Designing a minibinder against ClpS

The target is the ATP-dependent Clp protease adapter protein ClpS, from Paracoccaceae.

Target sequence: MSEKVVLLPKTATRSAPARPALHRVLLVNDDFTPRDFVVTVLGAVFRMGPERARGVMLTAHRRGCCVVAVFTREVAETKAGQATAMGTRAGYPLRFTTEPEC

Starting binder sequence: SEEELERALETFMRAPVGEAIKAAWKLQRALLALLKEEKLRQAATEDFEELFVEIAEDPTPEALKRAQERMRRRVKRYEKALQ

Structure prediction before any mutation:
């Protein structure tokens, strides 16, 4: 006996969209990381120009956080980790998080 | 000043992994304080952005040493452009 090849119903595939789910990266506000260091991190990790970086920081200050970019889940997690690690290694509480883009 | 740039470079070259990002950031600021031409300032900004990501991605002493040596050569090139 064998086993066999069992024909699966064609509807056994996912019903969700074919594209990967996107995730947003958020800058979390803090009052301790120097502004020009945050600009440096946003430029290095997210290629963000200084004018846009300043707007992101103002929004995070006003609302607690601000979306900085959208990627697939693994890229978003990698970028948030890189940016947070830059802060940690400079001795600042700088934090970036991810969440599903929905 | 050029003296501040040289001190910042020395500090960065001696920095352990846990101090390297801040030392690199201070080195960038010291270099950009001396560079006046916009094309040189942009090139330096891009060199340092690459450095920050490299240190953050692989925070080992061996990778840091390679990054430190490469950045020393780049800073020396910028120093020659100031003369």
């Amino acid at each position: 006996m064998s086993e066999k090849v069992v024909l699966l119903p064609k509807t056994a595939t996912r019903s969700a969209p074919a594209r990967p789910a996107l995730h947003r990266v958020l800058l979390v506000n803090d009052d301790f990381t120097p502004r020009d260091f945050v600009v440096t991190v946003l430029g290095a990790v997210f290629r963000m120009g200084p004018e846009r970086a300043r707007g992101v920081m103002l929004t995070a200050h006003r609302r607690g956080c601000c979306v900085v970019a959208v990627f697939t889940r693994e890229v978003a997690e990698t970028k948030a980790g890189q940016a947070t690690a830059m802060g940690t290694r400079a001795g600042y509480p700088l934090r970036f998080t991810t969440e599903p883009e929905c | 000043s050029e003296e501040e740039l040289e001190r910042a470079l020395e500090t960065f070259m001696r920095a352990p992994v846990g101090e390297a990002i801040k030392a690199a950031w201070k080195l960038q600021r010291a270099l950009l304080a001396l560079l006046k031409e916009e094309k040189l300032r942009q090139a330096a900004t891009e060199d340092f952005e690459e450095l920050f990501v490299e240190i953050a991605e692989d925070p080992t002493p061996e990778a840091l040493k390679r990054a430190q040596e490469r950045m020393r050569r780049r800073v020396k090139r910028y120093e020659k452009a100031l003369q």

Every structure and binding outcome here is a computed prediction, and none is measured.

We begin with Glu49Phe, in the binder's third helix. Carrying this edit, the modelled complex appears more stable than the starting design, our first template. That template has no reliable placement on the target, whereas Phe49 now lies against the target's Gly43 and Ala44. Such small residues leave a helix surface exposed, and a flat, nonpolar ring probably covers it better than a charged glutamate. This design becomes the template.

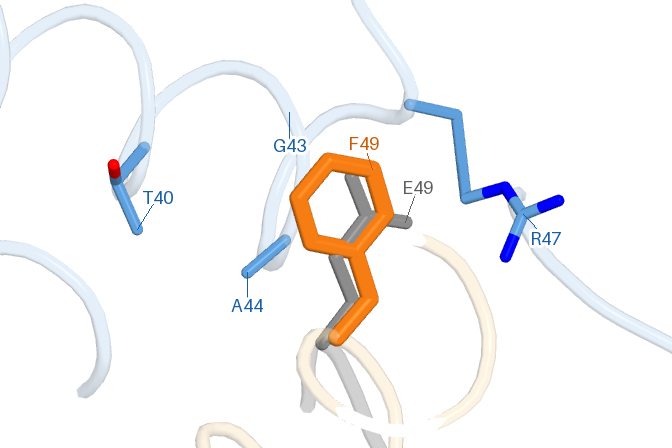
Glu49Phe beside the target's Thr40, Gly43, Ala44 and Arg47, with the old side chain gray, the new one orange and target residues blue. Only one of the repeated predictions is pictured each time, with dashes for its possible hydrogen bonds; only those that persist from model to model count as bonds in the text.

Next comes Trp25Phe, in the binder's second helix, and the predicted binding outlook is strongly negative. Trp25 spreads across the target's Pro34, Asp36, Phe37, Thr40 and Tyr92. With the smaller ring, the binder has no dependable position, so perhaps the interface at this stage relies on that broad coverage. We keep the template.

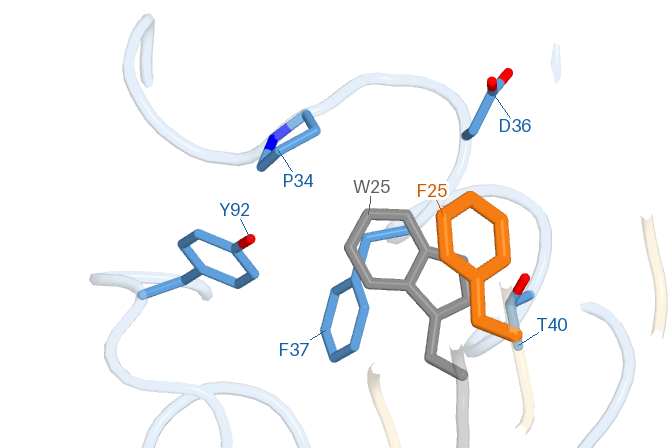
Trp25Phe with the target's Pro34, Asp36, Phe37, Thr40 and Tyr92.

Now we combine Trp25Phe with Lys26Asp and Val53Leu, and in the prediction the change seems to help. Phe25 touches only the target's Asp36 and Phe37, and position 26 has no lasting contact before or after. In the third helix, Leu53 retains valine's contact with the target's Ala44 and also reaches Val45.

Elsewhere, the binder's Arg29 gains a salt bridge to Asp36, its Gln28 a hydrogen bond to Thr40, and its Ile55 backbone a hydrogen bond to Arg89, while its Lys22 loses one to the backbone of Ala90. We cannot credit any single edit, but the cost of Phe25 evidently depends on its company. All three edits enter the template.

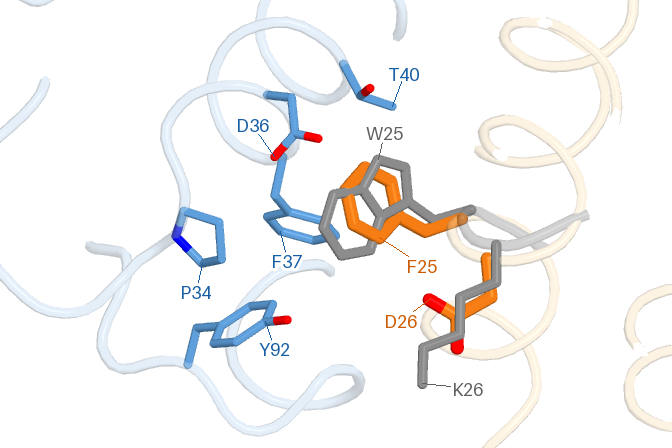
Trp25Phe and Lys26Asp with the target's Pro34, Asp36, Phe37, Thr40 and Tyr92.

With Ala56Val, in the third helix, predicted binding improves greatly over the template. Alanine touches the target's Met86 alone, while valine touches both Met86 and Gln82. Its two extra methyl groups plausibly fill space that alanine leaves open beside the nonpolar methionine. We carry Val56 forward.

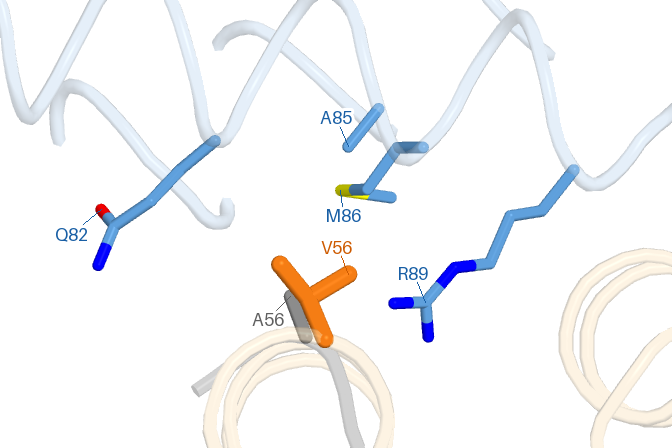
Ala56Val with the target's Gln82, Ala85, Met86 and Arg89.

Carrying Gln28Glu, in the second helix, the modelled complex appears much less stable than the template. Both side chains merely graze the target's Thr40, and the binder even gains a hydrogen bond from its Val56 backbone to Arg89. The contacts do not explain the loss, though a new negative charge may be unwelcome on the helix facing the target's Asp36. Gln28 stays.

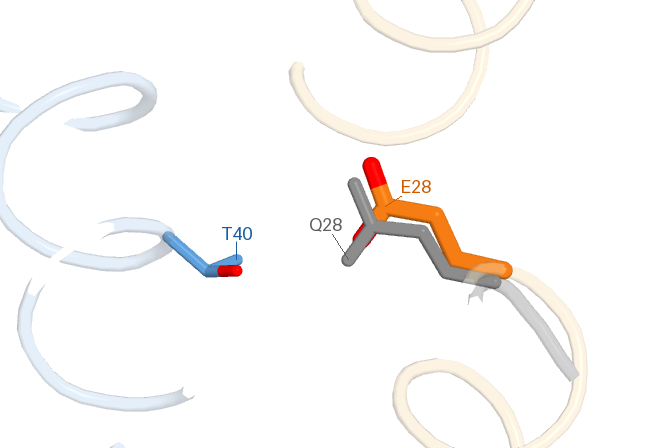
Gln28Glu beside the target's Thr40.

For Ser1Gly, Gln28Glu and Phe52Leu together, the predicted binding outlook is strongly negative. In the template, Ser1 is at the binder's tip with no regular target contact, Gln28 brushes the target's Thr40, and Phe52, in the third helix, rests against Thr40 and Met86. After the edits, no arrangement of the complex is trustworthy. Since Gln28Glu is costly alone, we cannot judge Leu52 from this design, and we leave it behind.

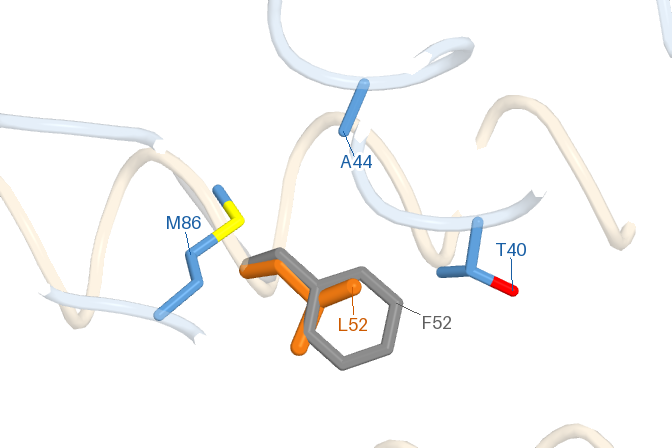
Phe52Leu with the target's Thr40, Ala44 and Met86.

The Val56Ser change seems to hurt predicted binding badly. Serine still touches the target's Gln82 and Met86, and it adds a hydrogen bond to Gln82, while the binder's Asp58 gains a salt bridge to Arg89. Notice that extra polar contacts need not make a better design. They probably fail to repay the loss of valine's nonpolar bulk, so we keep Val56.

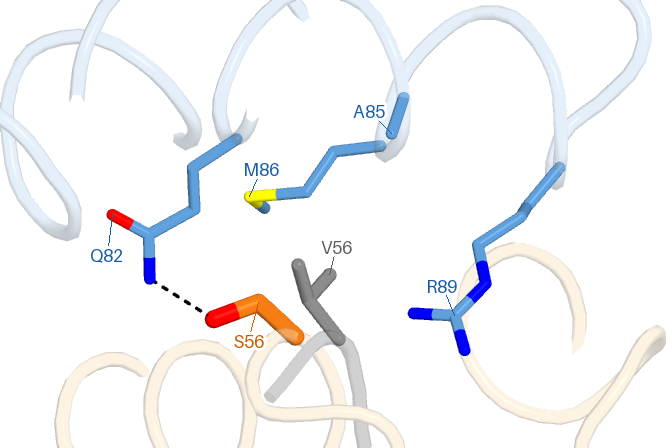
Val56Ser with the target's Gln82, Ala85, Met86 and Arg89.

With Phe25Trp, which restores the original residue, predicted binding holds roughly steady. Phe25 in this template covers the target's Asp36, Phe37 and Thr40, and tryptophan adds Pro34 and Tyr92. The wider reach brings no clear gain, perhaps because the rest of the interface now holds the binder well enough with either ring. The template retains Phe25.

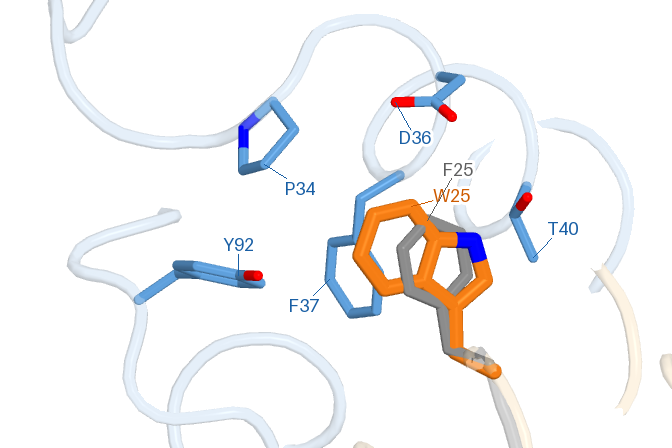
Phe25Trp with the target's Pro34, Asp36, Phe37, Thr40 and Tyr92.

Carrying Val56Leu, the modelled complex appears about as stable as the template. Leucine trades the target's Gln82 for Ala85 and stays against Met86. Taken with alanine and serine, this suggests that the position needs a medium-sized nonpolar side chain, with some freedom of shape. Valine remains.

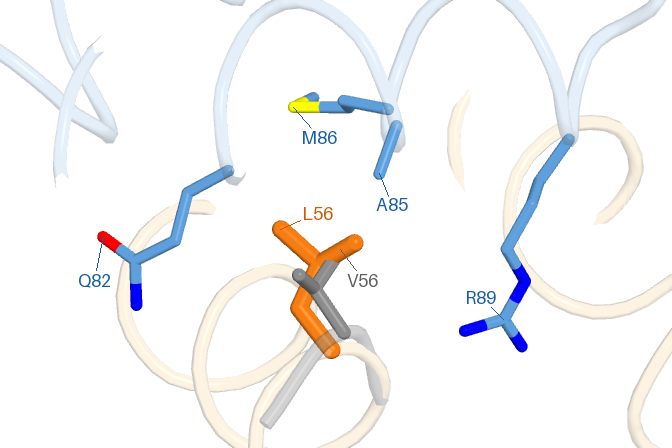
Val56Leu with the target's Gln82, Ala85, Met86 and Arg89.

For the combination of Ser1Gly, Phe52Leu and Lys80Ala, the predicted binding outlook is strongly negative. Neither position 1 nor position 80, in the binder's fourth helix, makes sustained contact with the target before or after. Leu52 keeps the target's Met86 but loses Thr40, and the binder's Leu53 now also touches Met86. The likeliest explanation is that leucine cannot span the two target helices as the ring does, although the other edits may contribute. We adopt none of them.

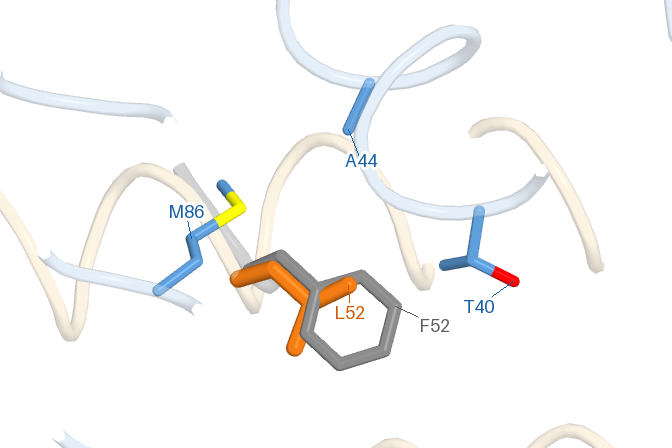
Phe52Leu shown against the target's Thr40, Ala44 and Met86.

The Glu46Lys change, in the third helix, seems to hurt predicted binding. Neither side chain stays in touch with the target, so direct contacts offer no explanation. The target's Arg47 is nearby, however, and may favor a negative neighbor over a positive one. We keep Glu46.

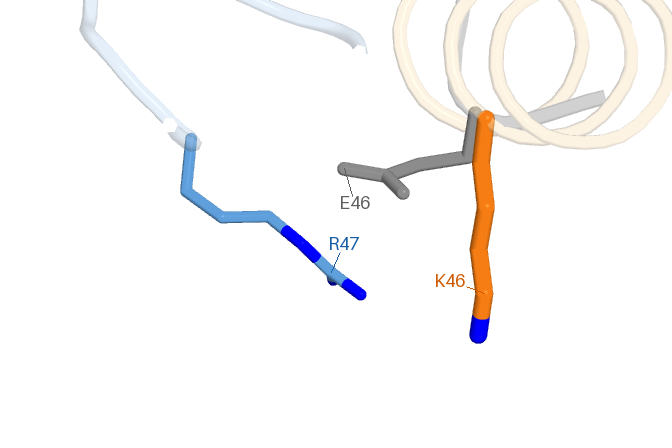
Glu46Lys near the target's Arg47.

With Phe52Asn alone, predicted binding deteriorates sharply against the template. The ring that lies between the target's Thr40 and Met86 gives way to a short, polar amide, and the binder no longer settles convincingly on the target. Asparagine presumably has neither the reach nor the nonpolar surface for this spot. Phe52 stays.

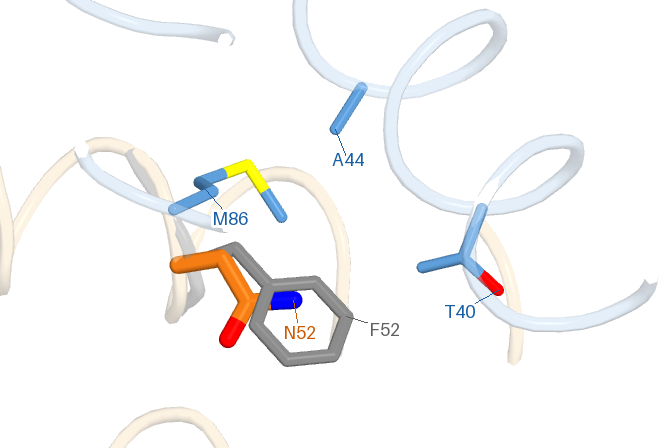
Phe52Asn laid onto the template's pose, with the target's Thr40, Ala44 and Met86.

Carrying Lys22Ala, in the second helix, the modelled complex appears less stable than the template. Both residues touch the target's Ala90, so the contact partner alone does not tell us why. Lysine's long hydrocarbon stem may cover more of it, or its charge may matter. We retain the lysine.

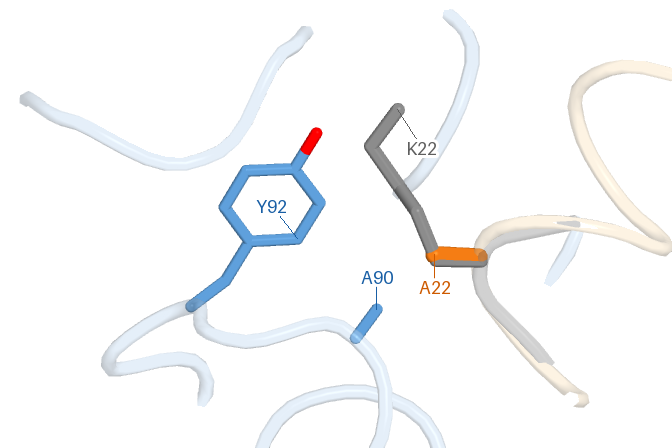
Lys22Ala beside the target's Ala90 and Tyr92.

For Phe52Gln, the predicted binding outlook is strongly negative. Phenylalanine's contacts with the target's Thr40 and Met86 again give way to an uncertain placement of the whole binder. Glutamine is longer than asparagine, so a little more reach apparently cannot make an amide substitute for the ring. The template is unchanged.

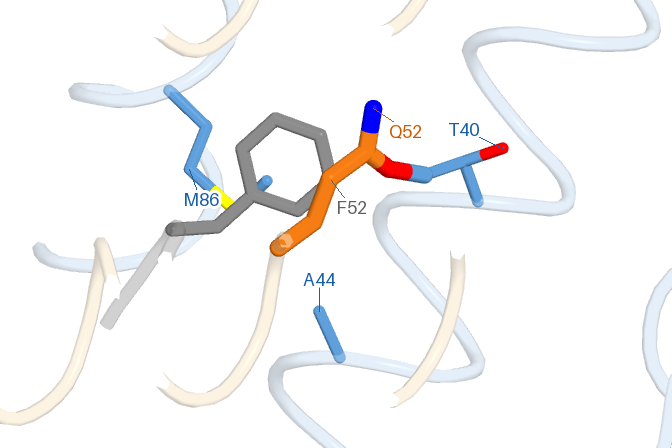
Phe52Gln with the target's Thr40, Ala44 and Met86.

Now take Glu46Gln, Phe52Tyr and Leu53Val, all in the third helix. Together they seem to hurt predicted binding badly, although the contacts hardly move. Gln46 just skims the target's Arg47, Tyr52 keeps Thr40 and Met86, and Val53 keeps Ala44. A poorly accommodated hydroxyl, a lost negative charge or reduced bulk at position 53 could each be responsible, and we cannot separate them. We stay with the template.

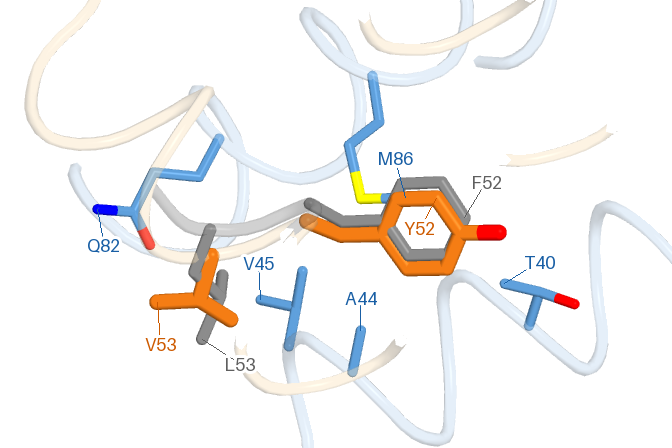
Phe52Tyr and Leu53Val with the target's Thr40, Ala44, Val45, Gln82 and Met86.

With Phe52Trp, predicted binding falls far below that of the template. Where phenylalanine sits against the target's Thr40 and Met86, tryptophan leaves us without a credible bound structure. Being aromatic is apparently not enough, and the double ring may be too large for the space. We keep phenylalanine.

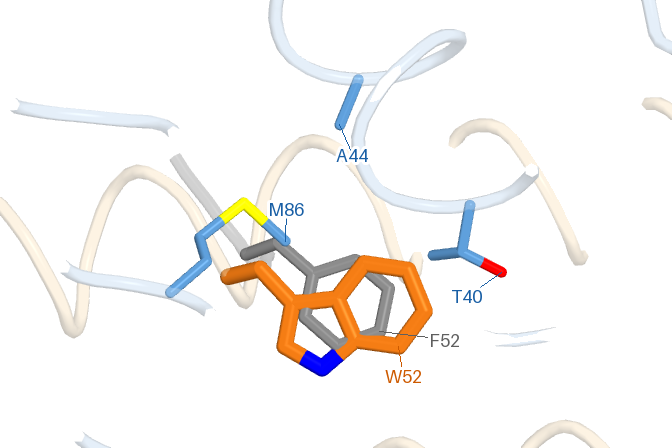
Phe52Trp with the target's Thr40, Ala44 and Met86.

Carrying Phe25Arg, Phe49Arg and Val56Lys, the modelled complex appears far less stable than the template. These edits replace Phe25 on the target's Asp36, Phe37 and Thr40, Phe49 on Thr40, Gly43 and Ala44, and Val56 on Gln82 and Met86. The binder's position becomes uncertain, probably because these largely nonpolar contacts suit charged groups poorly, though we cannot divide the blame. None of the edits is kept.

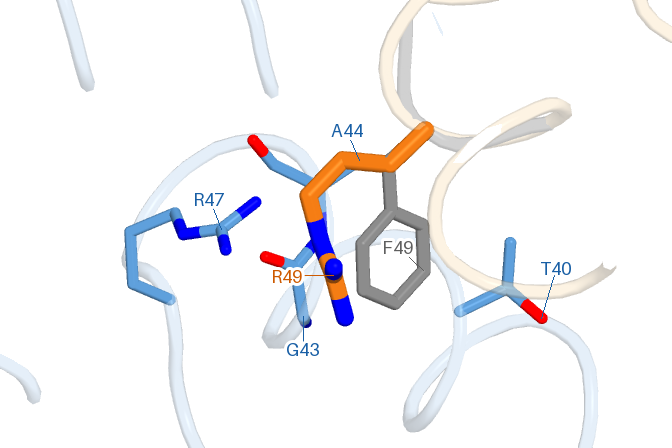
Phe49Arg laid onto the template's pose, with the target's Thr40, Gly43, Ala44 and Arg47.

For Phe25Tyr, the predicted binding outlook is negative. Tyrosine stays against the target's Phe37 and forms a hydrogen bond to its backbone, but it gives up Asp36 and Thr40, and the binder's Arg29 loses its salt bridge to Asp36. Since the larger tryptophan is tolerated, size is an unlikely cause. Satisfying the hydroxyl may instead draw the ring away from more useful contacts. Phe25 stays.

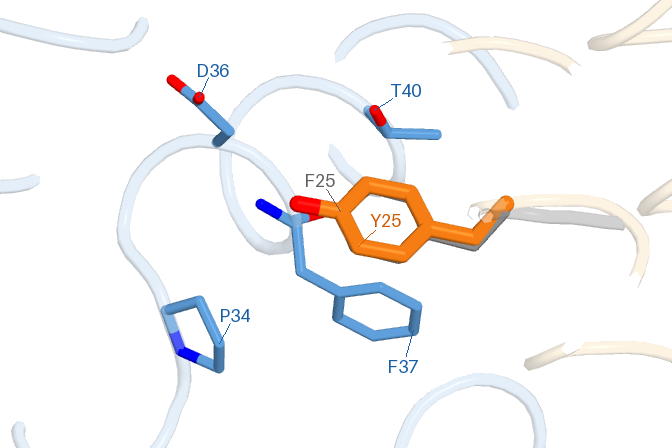
Phe25Tyr with the target's Pro34, Asp36, Phe37 and Thr40.

The best design overall is therefore the template we reach with Ala56Val, which also carries Trp25Phe, Lys26Asp, Glu49Phe and Val53Leu. It has a confidently modelled interface and is predicted to bind far better than the starting design.

Final binder sequence: SEEELERALETFMRAPVGEAIKAAFDLQRALLALLKEEKLRQAATEDFFELFLEIVEDPTPEALKRAQERMRRRVKRYEKALQ

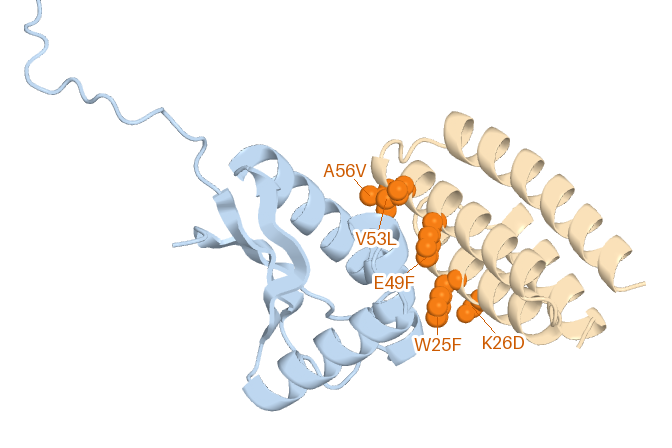
The whole final complex, with the target pale blue, the binder pale orange and the side chains that differ from the start as orange spheres.

So what does this target want? The predictions favor nonpolar side chains from the binder's second and third helices, laid across two target helices. Position 52 looks strictest, with phenylalanine spanning the target's Thr40 and Met86. Phenylalanine also suits position 49, over Gly43 and Ala44. Position 25, against Phe37, takes phenylalanine or tryptophan in the finished interface, and position 56, against Met86, takes valine or leucine. The binder's Leu53 on Ala44 and Ile21 on Phe37, Met86 and Arg89 extend this surface, though neither is tested alone.

Around that core, the predictions favor keeping the binder's Lys22, Gln28 and Glu46. The modelled interface also includes the binder's Arg29 paired with Asp36, its Glu57 hydrogen-bonded to Gln82, and its Ile55 backbone and Pro59 against Arg89. The predictions argue against amides or tryptophan at position 52, alanine or serine at 56, tyrosine at 25, glutamate at 28, lysine at 46, and filling the core with charges. Above all, they favor keeping well-fitted nonpolar contact over trading it for an extra hydrogen bond.